Q: The target is holo-[acyl-carrier-protein] synthase from the Terrabacteria group.

Target sequence: MQQVGIDIEEISRFENKTIENDSHFLNKIYTENELDYCFSNAQPARHLAARFCAKEAVVKALSNILNKNLSYSQIEILRRENGSPYVNLIGCEENIAIALSLSHDKDKAIAFVIANKL

Starting minibinder sequence: QVFNPELYWILFKYLVEERGMSYREAFRIALKMGPKMIAQELGKEDYEDSEFGYEKIDEIADYLEEEFGEDEEAYKEALEEFLEEVYEALNR

Predicted complex (target, then binder):
Amino acid sequence: MQQVGIDIEEISRFENKTIENDSHFLNKIYTENELDYCFSNAQPARHLAARFCAKEAVVKALSNILNKNLSYSQIEILRRENGSPYVNLIGCEENIAIALSLSHDKDKAIAFVIANKL
Amino acid sequence: QVFNPELYWILFKYLVEERGMSYREAFRIALKMGPKMIAQELGKEDYEDSEFGYEKIDEIADYLEEEFGEDEEAYKEALEEFLEEVYEALNR
């Protein structure tokens, strides 16, 4: 059965974050790969917001599939060669299919997730 | 499958009911995000928003507002119809 997760986040929540000043916050949420990508951009805030939004949507979609909570850092948002996002679940042994779409609406990031156990 | 129109209707309803968006805003978002997800699942990597872009979505939204107001069934029907057209175009 397909499960849906949706989240919206204000991009401004992530403005002015830096590795130097916010490492405790960032390392609790993001993987090293995610931080490398986000901070390689001139404006990291929208990329940080999008990934946080995606992680929240995944948590919501998996709430009826998994018996335990994954931390945000276990939900890794990566990019395919064509630029489309995908989800890598770290330390999860369940076989779960996850589709993810990301978008922007003015100052917000929006994530839409469809998940089902295989 | 990601082509199931009911899933995108869930997105629309969430945006309206939980996030307080207008029918027009929620419609635009659902019809922007749906085609991207469908294209990804069909392996159509060259797809951009412009092919199923805002112009057509805005035309449909204008029609719905003028003819039906906030008629939930009219919006649902339009959403399903648009996504079916996208699927057919991408699956050619």

The structures and all effects on binding are computed predictions, not measurements.

The first design carries p.Met37His in the binder's second helix, where the methionine lies against target Ala99, Leu100, Ser101, Phe112 and Ile114. What happens?

A: It is predicted to be deleterious, and the binder has no reliable placement. A rigid, polar ring probably suits this largely hydrophobic strand surface less well than a flexible methionine. The starting design remains the incumbent, meaning the best so far.

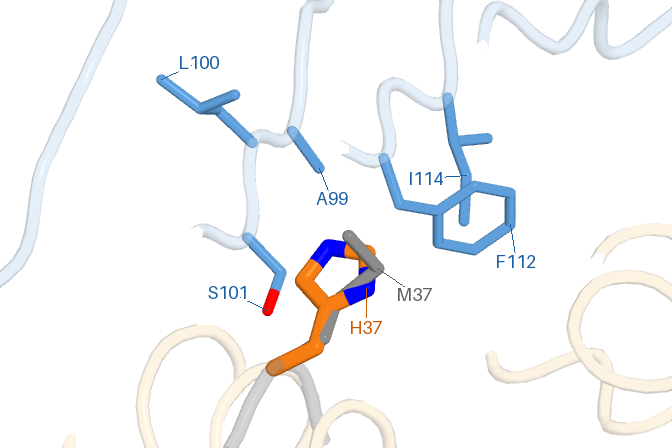
Binder p.Met37His near target Ala99, Ser101, Phe112 and Ile114, with the old side chain gray, the new one orange and target residues blue. Here and below, any dashes link polar atoms that lie close in one sampled model; the discussion ignores those that don't recur across predictions.

Q: In the first helix, Tyr8 touches target Phe112, while Leu11 touches target Ile6 and Phe112. How do p.Tyr8Arg and p.Leu11Phe fare together?

A: The pair is predicted to be strongly deleterious, leaving the binding mode uncertain. Either added charge or added bulk could disturb this nonpolar patch.

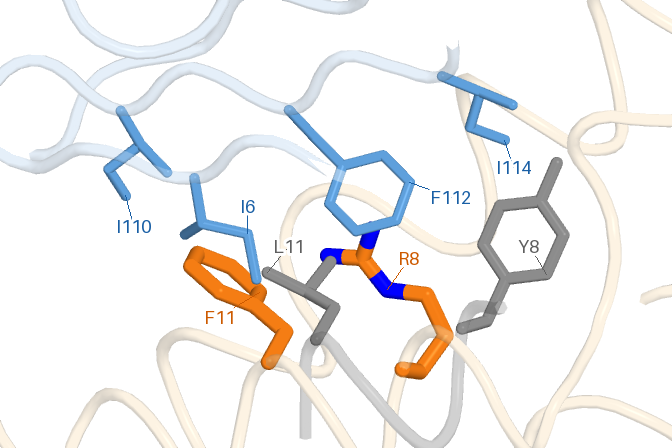
Binder p.Tyr8Arg and p.Leu11Phe with target Ile6, Ile110, Phe112 and Ile114.

Q: What about p.Glu45Lys, at a loop residue resting against target Asn82?

A: This is predicted to be beneficial, and the design becomes the incumbent. Lys45 forms a backbone hydrogen bond with target Asn82, and binder Met37 gains contact with target Val113. Removing a negative charge near target Arg80 would not obviously help, so a better-seated loop is the likelier explanation.

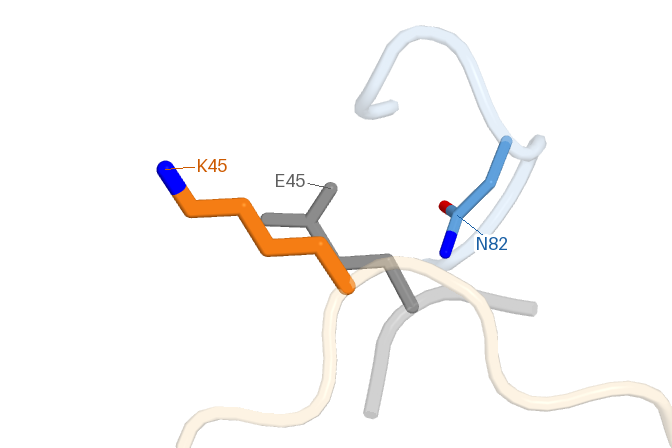
Binder p.Glu45Lys beside target Asn82, with the old binder laid onto the new pose.

Q: Ile29, in the second helix, meets target Ile110. What does p.Ile29Leu do?

A: The swap is predicted to be deleterious. Leucine still touches target Ile110, so the contacts do not explain it; isoleucine's branching may simply fit better.

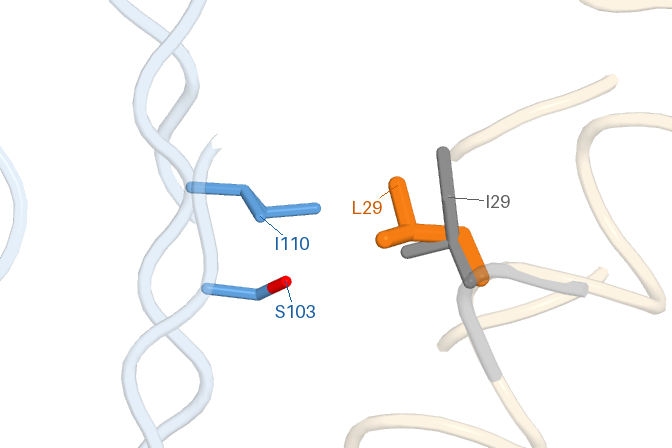
Binder p.Ile29Leu with target Ser103 and Ile110.

Q: Next come p.Leu11Val and p.Tyr14Arg. The leucine contacts target Ile6 and Phe112, and the tyrosine covers target Ile6 and Ile8.

A: Together they are predicted to be deleterious. Val11 keeps the leucine's partners and adds target Val4, while Arg14 trades the tyrosine's packing for a hydrogen bond to the Val4 backbone. Binder Arg19 gains a salt bridge to target Asp7, among other new contacts, but binder Gln40 loses a hydrogen bond to the target Pro85 backbone. The gains may not repay the lost aromatic cover.

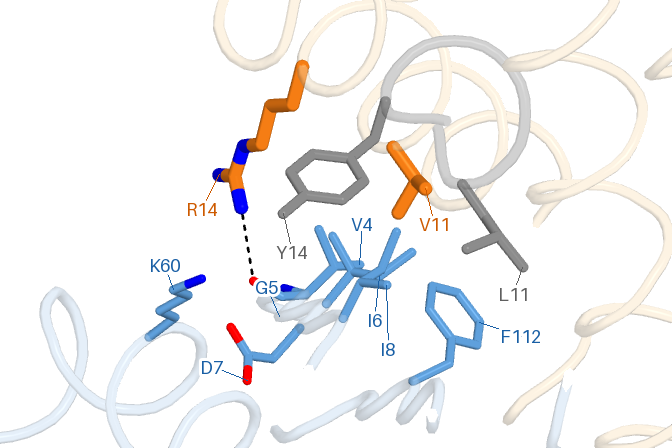
Binder p.Leu11Val and p.Tyr14Arg with target Val4, Ile6, Asp7, Ile8 and Phe112.

Q: And p.Tyr8Phe with p.Arg19Phe, where Tyr8 touches target Phe112 and Arg19 leans on target Ile8?

A: A strongly deleterious effect is predicted, with no dependable arrangement of the complex. Both mutations make the binder more hydrophobic, which evidently is not enough, though their effects cannot be separated.

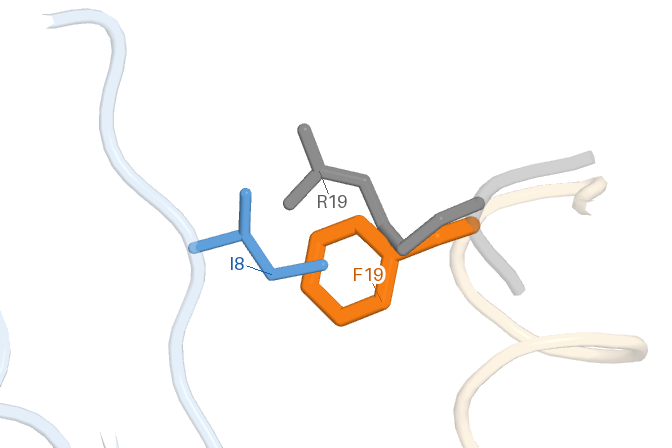
Binder p.Arg19Phe beside target Ile8.

Q: Met33, in the second helix, has a backbone hydrogen bond with target Ser101 and touches target Ser101, Leu102, Ser103, Ile110, Ala111 and Phe112. What follows from p.Met33Ser?

A: It is predicted to be highly deleterious, and the binder no longer docks convincingly. Serine is probably too short and polar to span the neighboring strands as methionine does.

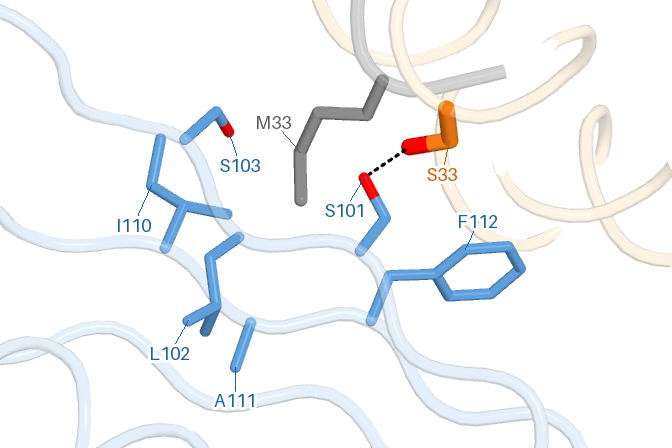
Binder p.Met33Ser with target Ser101, Ser103, Ile110 and Phe112.

Q: The next design combines p.Leu7Arg and p.Arg19Glu. In the incumbent, Leu7 touches target Gln2, Val4 and Ile114, and Arg19 touches target Ile8.

A: The combination is predicted to be strongly deleterious. Arg7 hydrogen-bonds to target Gln2 and still reaches Ile114, but leaves Val4. Glu19 stays against target Ile8, and binder Gln40 loses its bond to target Pro85. Charge on a hydrophobic patch, or a new acid near target Asp7, could be responsible.

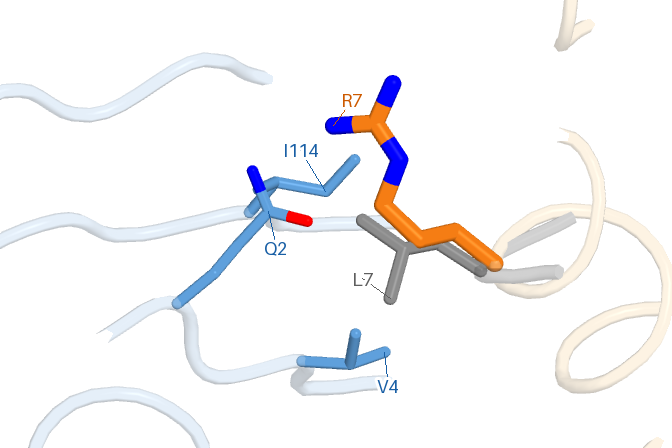
Binder p.Leu7Arg with target Gln2, Val4 and Ile114.

Q: Met37 now contacts target Ala99, Leu100, Ser101, Phe112, Val113 and Ile114. How does p.Met37Glu compare?

A: The prediction is severely deleterious, without a trustworthy bound structure. Burying a carboxylate here would cost it its water with no positive partner in return, consistent with histidine's poor showing.

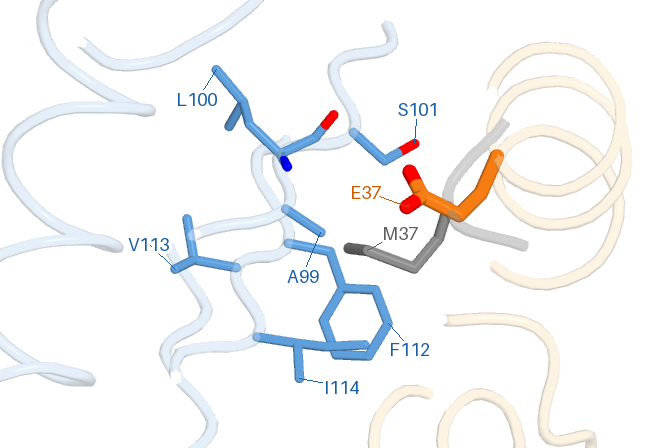
Binder p.Met37Glu with target Ala99, Ser101, Phe112, Val113 and Ile114.

Q: What if p.Arg19Glu accompanies p.Met33Arg? Arg19 lies on target Ile8, and Met33 bridges target Ser101 to Ser103 and Ile110 to Phe112.

A: That is predicted to be strongly deleterious, and the binder's position is unresolved. Arginine offers length but brings charge to a closely packed site; the glutamate may also contribute.

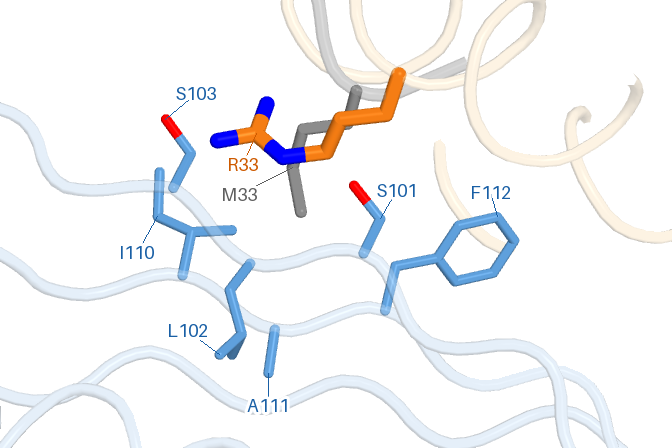
Binder p.Met33Arg with target Ser101, Ser103, Ile110 and Phe112.

Q: Now take p.Leu7Pro and p.Lys45Met. Leu7 touches target Gln2, Val4 and Ile114, and Lys45 has its backbone hydrogen bond with target Asn82.

A: This design is predicted to be strongly beneficial and becomes the incumbent, carrying both mutations forward. Pro7 nestles against target Val4, Phe112 and Ile114, Met45 moves from target Asn82 to Arg80, and binder Asn4 hydrogen-bonds to target Gln2. Binder Met33 gives up target Phe112, and binder Gln40 its bond to target Pro85.

Proline is often tolerated near the start of a helix and may stiffen it while supplying a compact nonpolar surface. Methionine can lie along arginine without charge repulsion. Neither mutation can be credited alone.

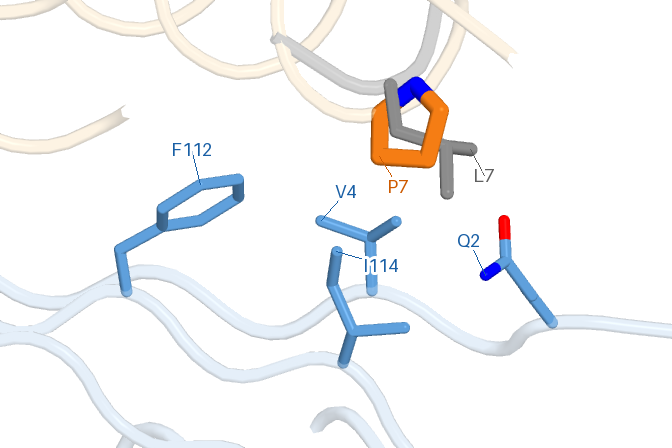
Binder p.Leu7Pro with target Gln2, Val4, Phe112 and Ile114.

Q: How about p.Tyr8Phe with p.Ala30Ser? Tyr8 contacts target Phe112, whereas Ala30, in the second helix, has no lasting target contact.

A: They are predicted to be highly deleterious, with no credible docking. The tyrosine hydroxyl may matter, or serine may destabilize the binder's helix.

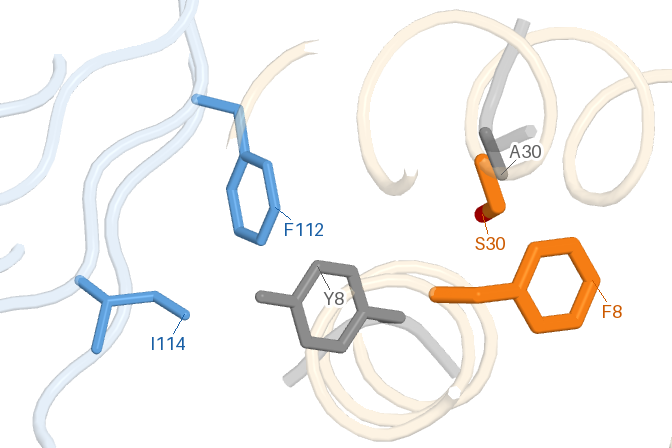
Binder p.Tyr8Phe and p.Ala30Ser with target Phe112 and Ile114.

Q: Suppose p.Tyr8Phe, at that same contact with target Phe112, is paired with p.Ile60Thr, at a third-helix residue with no regular target contact.

A: Again the predicted effect is strongly deleterious. Neither new residue holds a contact with the target, and binder Leu15 loses target Ile8. The recurring losses with Phe8 suggest that tyrosine matters, but it never changes alone, and threonine could weaken the binder's fold.

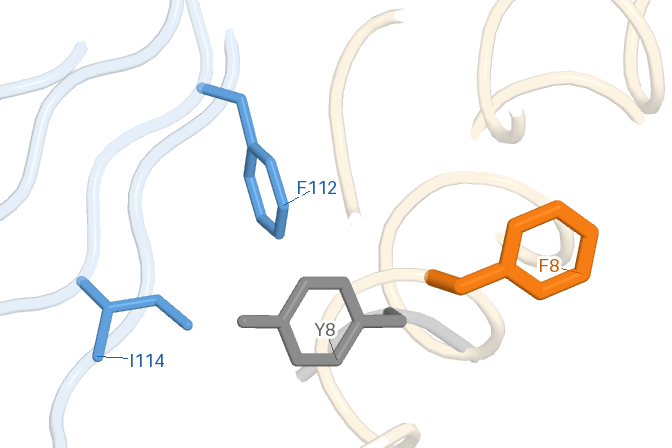
Binder p.Tyr8Phe with target Phe112 and Ile114.

Q: Met33 retains its backbone bond with target Ser101 and its contacts with target Ser101 to Ser103, Ile110 and Ala111. What is the effect of p.Met33Ile?

A: It is predicted to be strongly deleterious. Isoleucine touches only target Ser103 and Phe112, and the backbone bond disappears. Binder Pro7 also loses target Phe112, and binder Met37 loses target Val113. A shorter, branched side chain apparently cannot reproduce methionine's fit despite being hydrophobic.

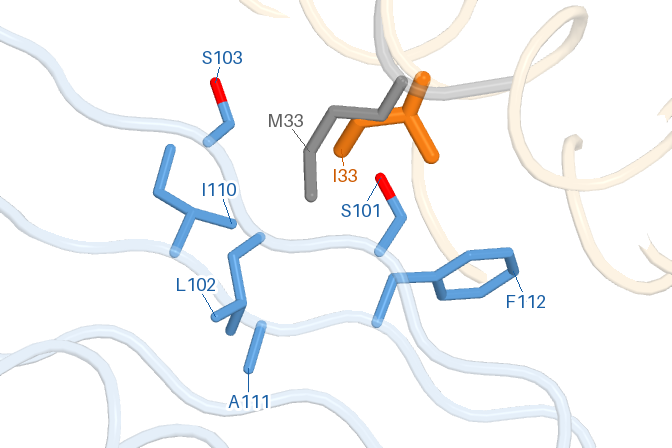
Binder p.Met33Ile with target Ser101, Ser103, Ile110 and Phe112.

Q: Ile10, in the first helix, sits against target Val4. What does p.Ile10Glu give?

A: A deleterious result is predicted. Glutamate keeps the contact, but its charged group is probably a poorer neighbor for valine.

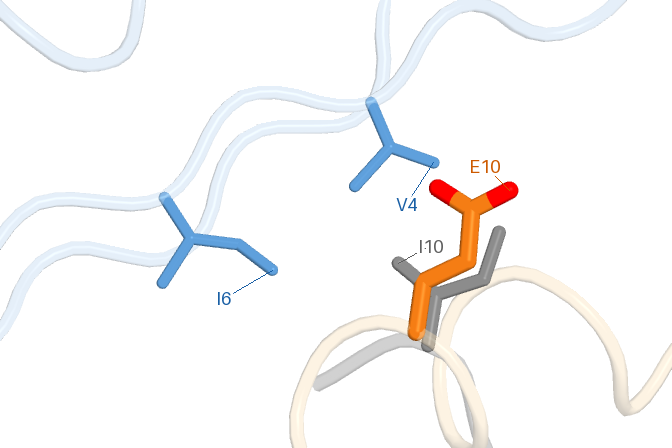
Binder p.Ile10Glu with target Val4 and Ile6.

Q: And p.Ile10Trp, replacing the same isoleucine beside target Val4?

A: This too is predicted to be deleterious. Tryptophan touches target Val4 without gaining other partners, suggesting that the site favors a modest aliphatic side chain over extra bulk.

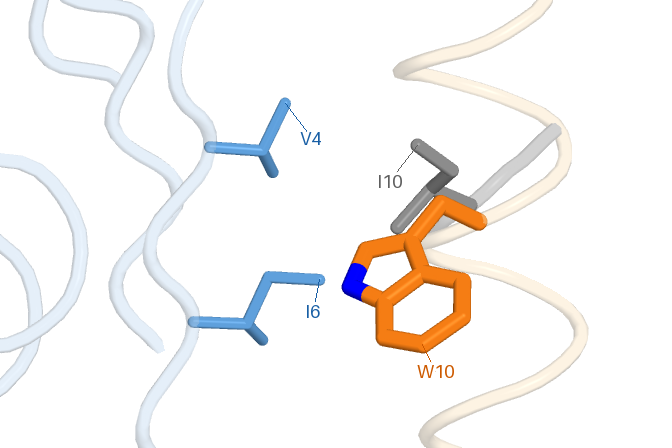
Binder p.Ile10Trp with target Val4 and Ile6.

Q: What comes of p.Tyr8Glu with p.Tyr14Arg? Tyr8 touches target Phe112, and Tyr14 spans target Ile6 and Ile8.

A: The pair is predicted to be severely deleterious. Glu8 still meets target Phe112, but Arg14 keeps only target Ile6. Binder Met33 regains target Phe112, while binder Glu41 loses a hydrogen bond to target Gln2. Replacing aromatic rings with charges probably leaves the hydrophobic strands less well covered.

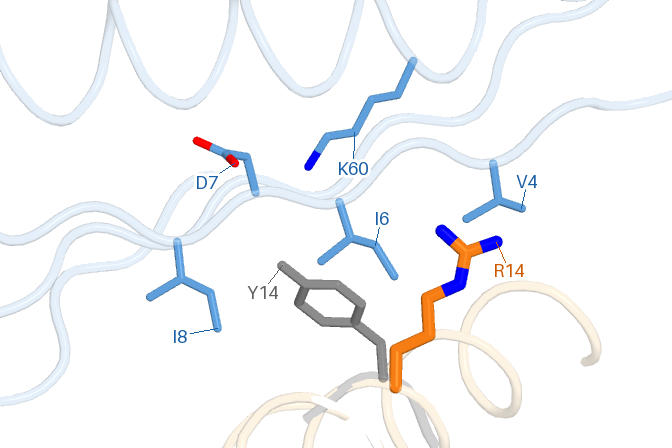
Binder p.Tyr14Arg with target Val4, Ile6, Asp7, Ile8 and Lys60.

Q: Consider p.Met33Asp, at the methionine that bonds to target Ser101 and stretches across to target Ile110 and Ala111.

A: It is predicted to be deleterious, though less so than isoleucine. Asp33 touches only target Ser101, hydrogen-bonding to it, while binder Lys32 gains hydrogen bonds to target Ser103 and the Leu102 backbone. These may partly offset the lost packing. However, binder Leu15 loses target Ile8, binder Met37 loses target Val113, and binder Gln40 loses its bond to the target Leu100 backbone.

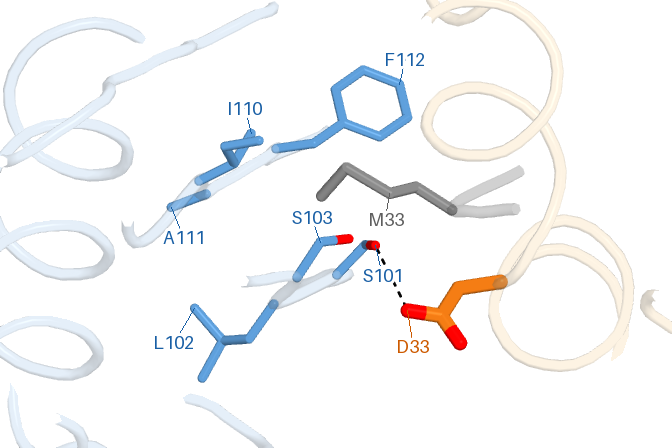
Binder p.Met33Asp with target Ser101, Leu102, Ser103 and Ile110.

Q: What about p.Met37Phe with p.Met45Lys? Met37 covers target Ala99 to Ser101 and Phe112 to Ile114, and Met45 lies along target Arg80.

A: They are predicted to be strongly deleterious. Phe37 keeps the methionine's partners except target Val113, and Lys45 only grazes target Asn82. Binder Tyr14 and Leu15 both lose target Ile8, and binder Met33 loses its backbone bond with target Ser101. The rigid ring may shift the binder, but the return to lysine could also contribute.

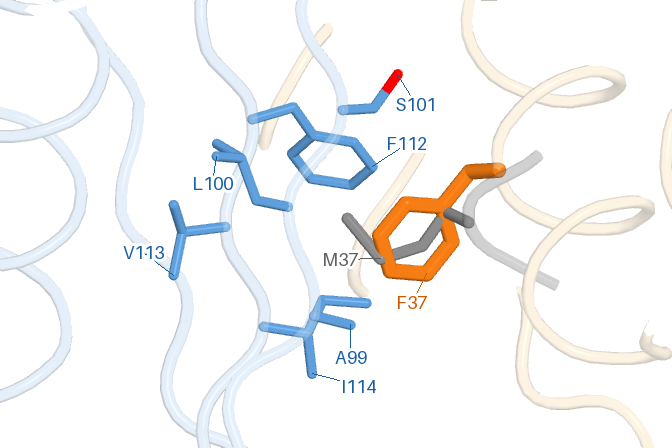
Binder p.Met37Phe with target Ala99, Ser101, Phe112, Val113 and Ile114.

Q: Which design is best overall?

A: The one carrying p.Leu7Pro and p.Glu45Met relative to the start, the latter reached by way of lysine. Together they are predicted to be strongly beneficial, and the interface is modelled with confidence.

Final sequence: QVFNPEPYWILFKYLVEERGMSYREAFRIALKMGPKMIAQELGKMDYEDSEFGYEKIDEIADYLEEEFGEDEEAYKEALEEFLEEVYEALNR

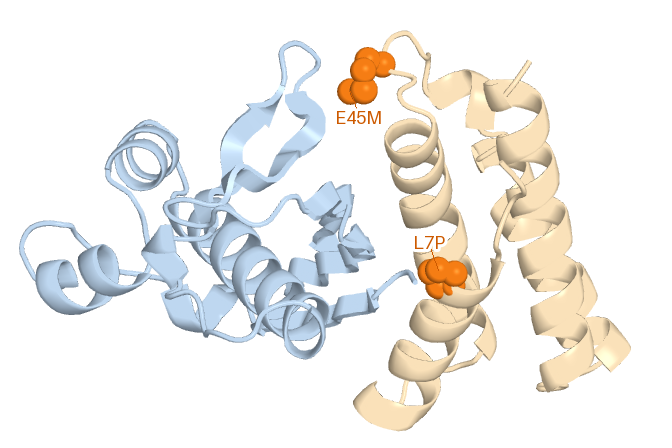
The final complex, with the target pale blue, the binder pale orange and side chains that differ from the start as orange spheres.

Q: What does this target want from a binder?

A: The predictions favor shape-matched, mostly nonpolar cover for its strands. Binder Met33 and Met37 carry the center, with long, flexible side chains across target Ala99 to Ser103 and Ile110 to Ile114. Beside them, binder Ile29 is preferred to leucine against target Ile110.

Along the binder's first helix, they favor compact Pro7 and medium aliphatic Ile10 at target Val4, with Tyr8, Leu11, Tyr14, Leu15 and Arg19 covering target Phe112, Ile6 and Ile8. Of these, only Ile10 is changed in isolation, and Leu15 is never varied. At the edges, the best design places binder Met45 against target Arg80, with hydrogen bonds from binder Asn4 and Glu41 to target Gln2 and from binder Gln40 to the target Leu100 backbone.

The predictions argue against polar or charged replacements for the central methionines, branching at binder position 33, charge or bulk at position 10, and trading hydrophobic cover for extra hydrogen bonds.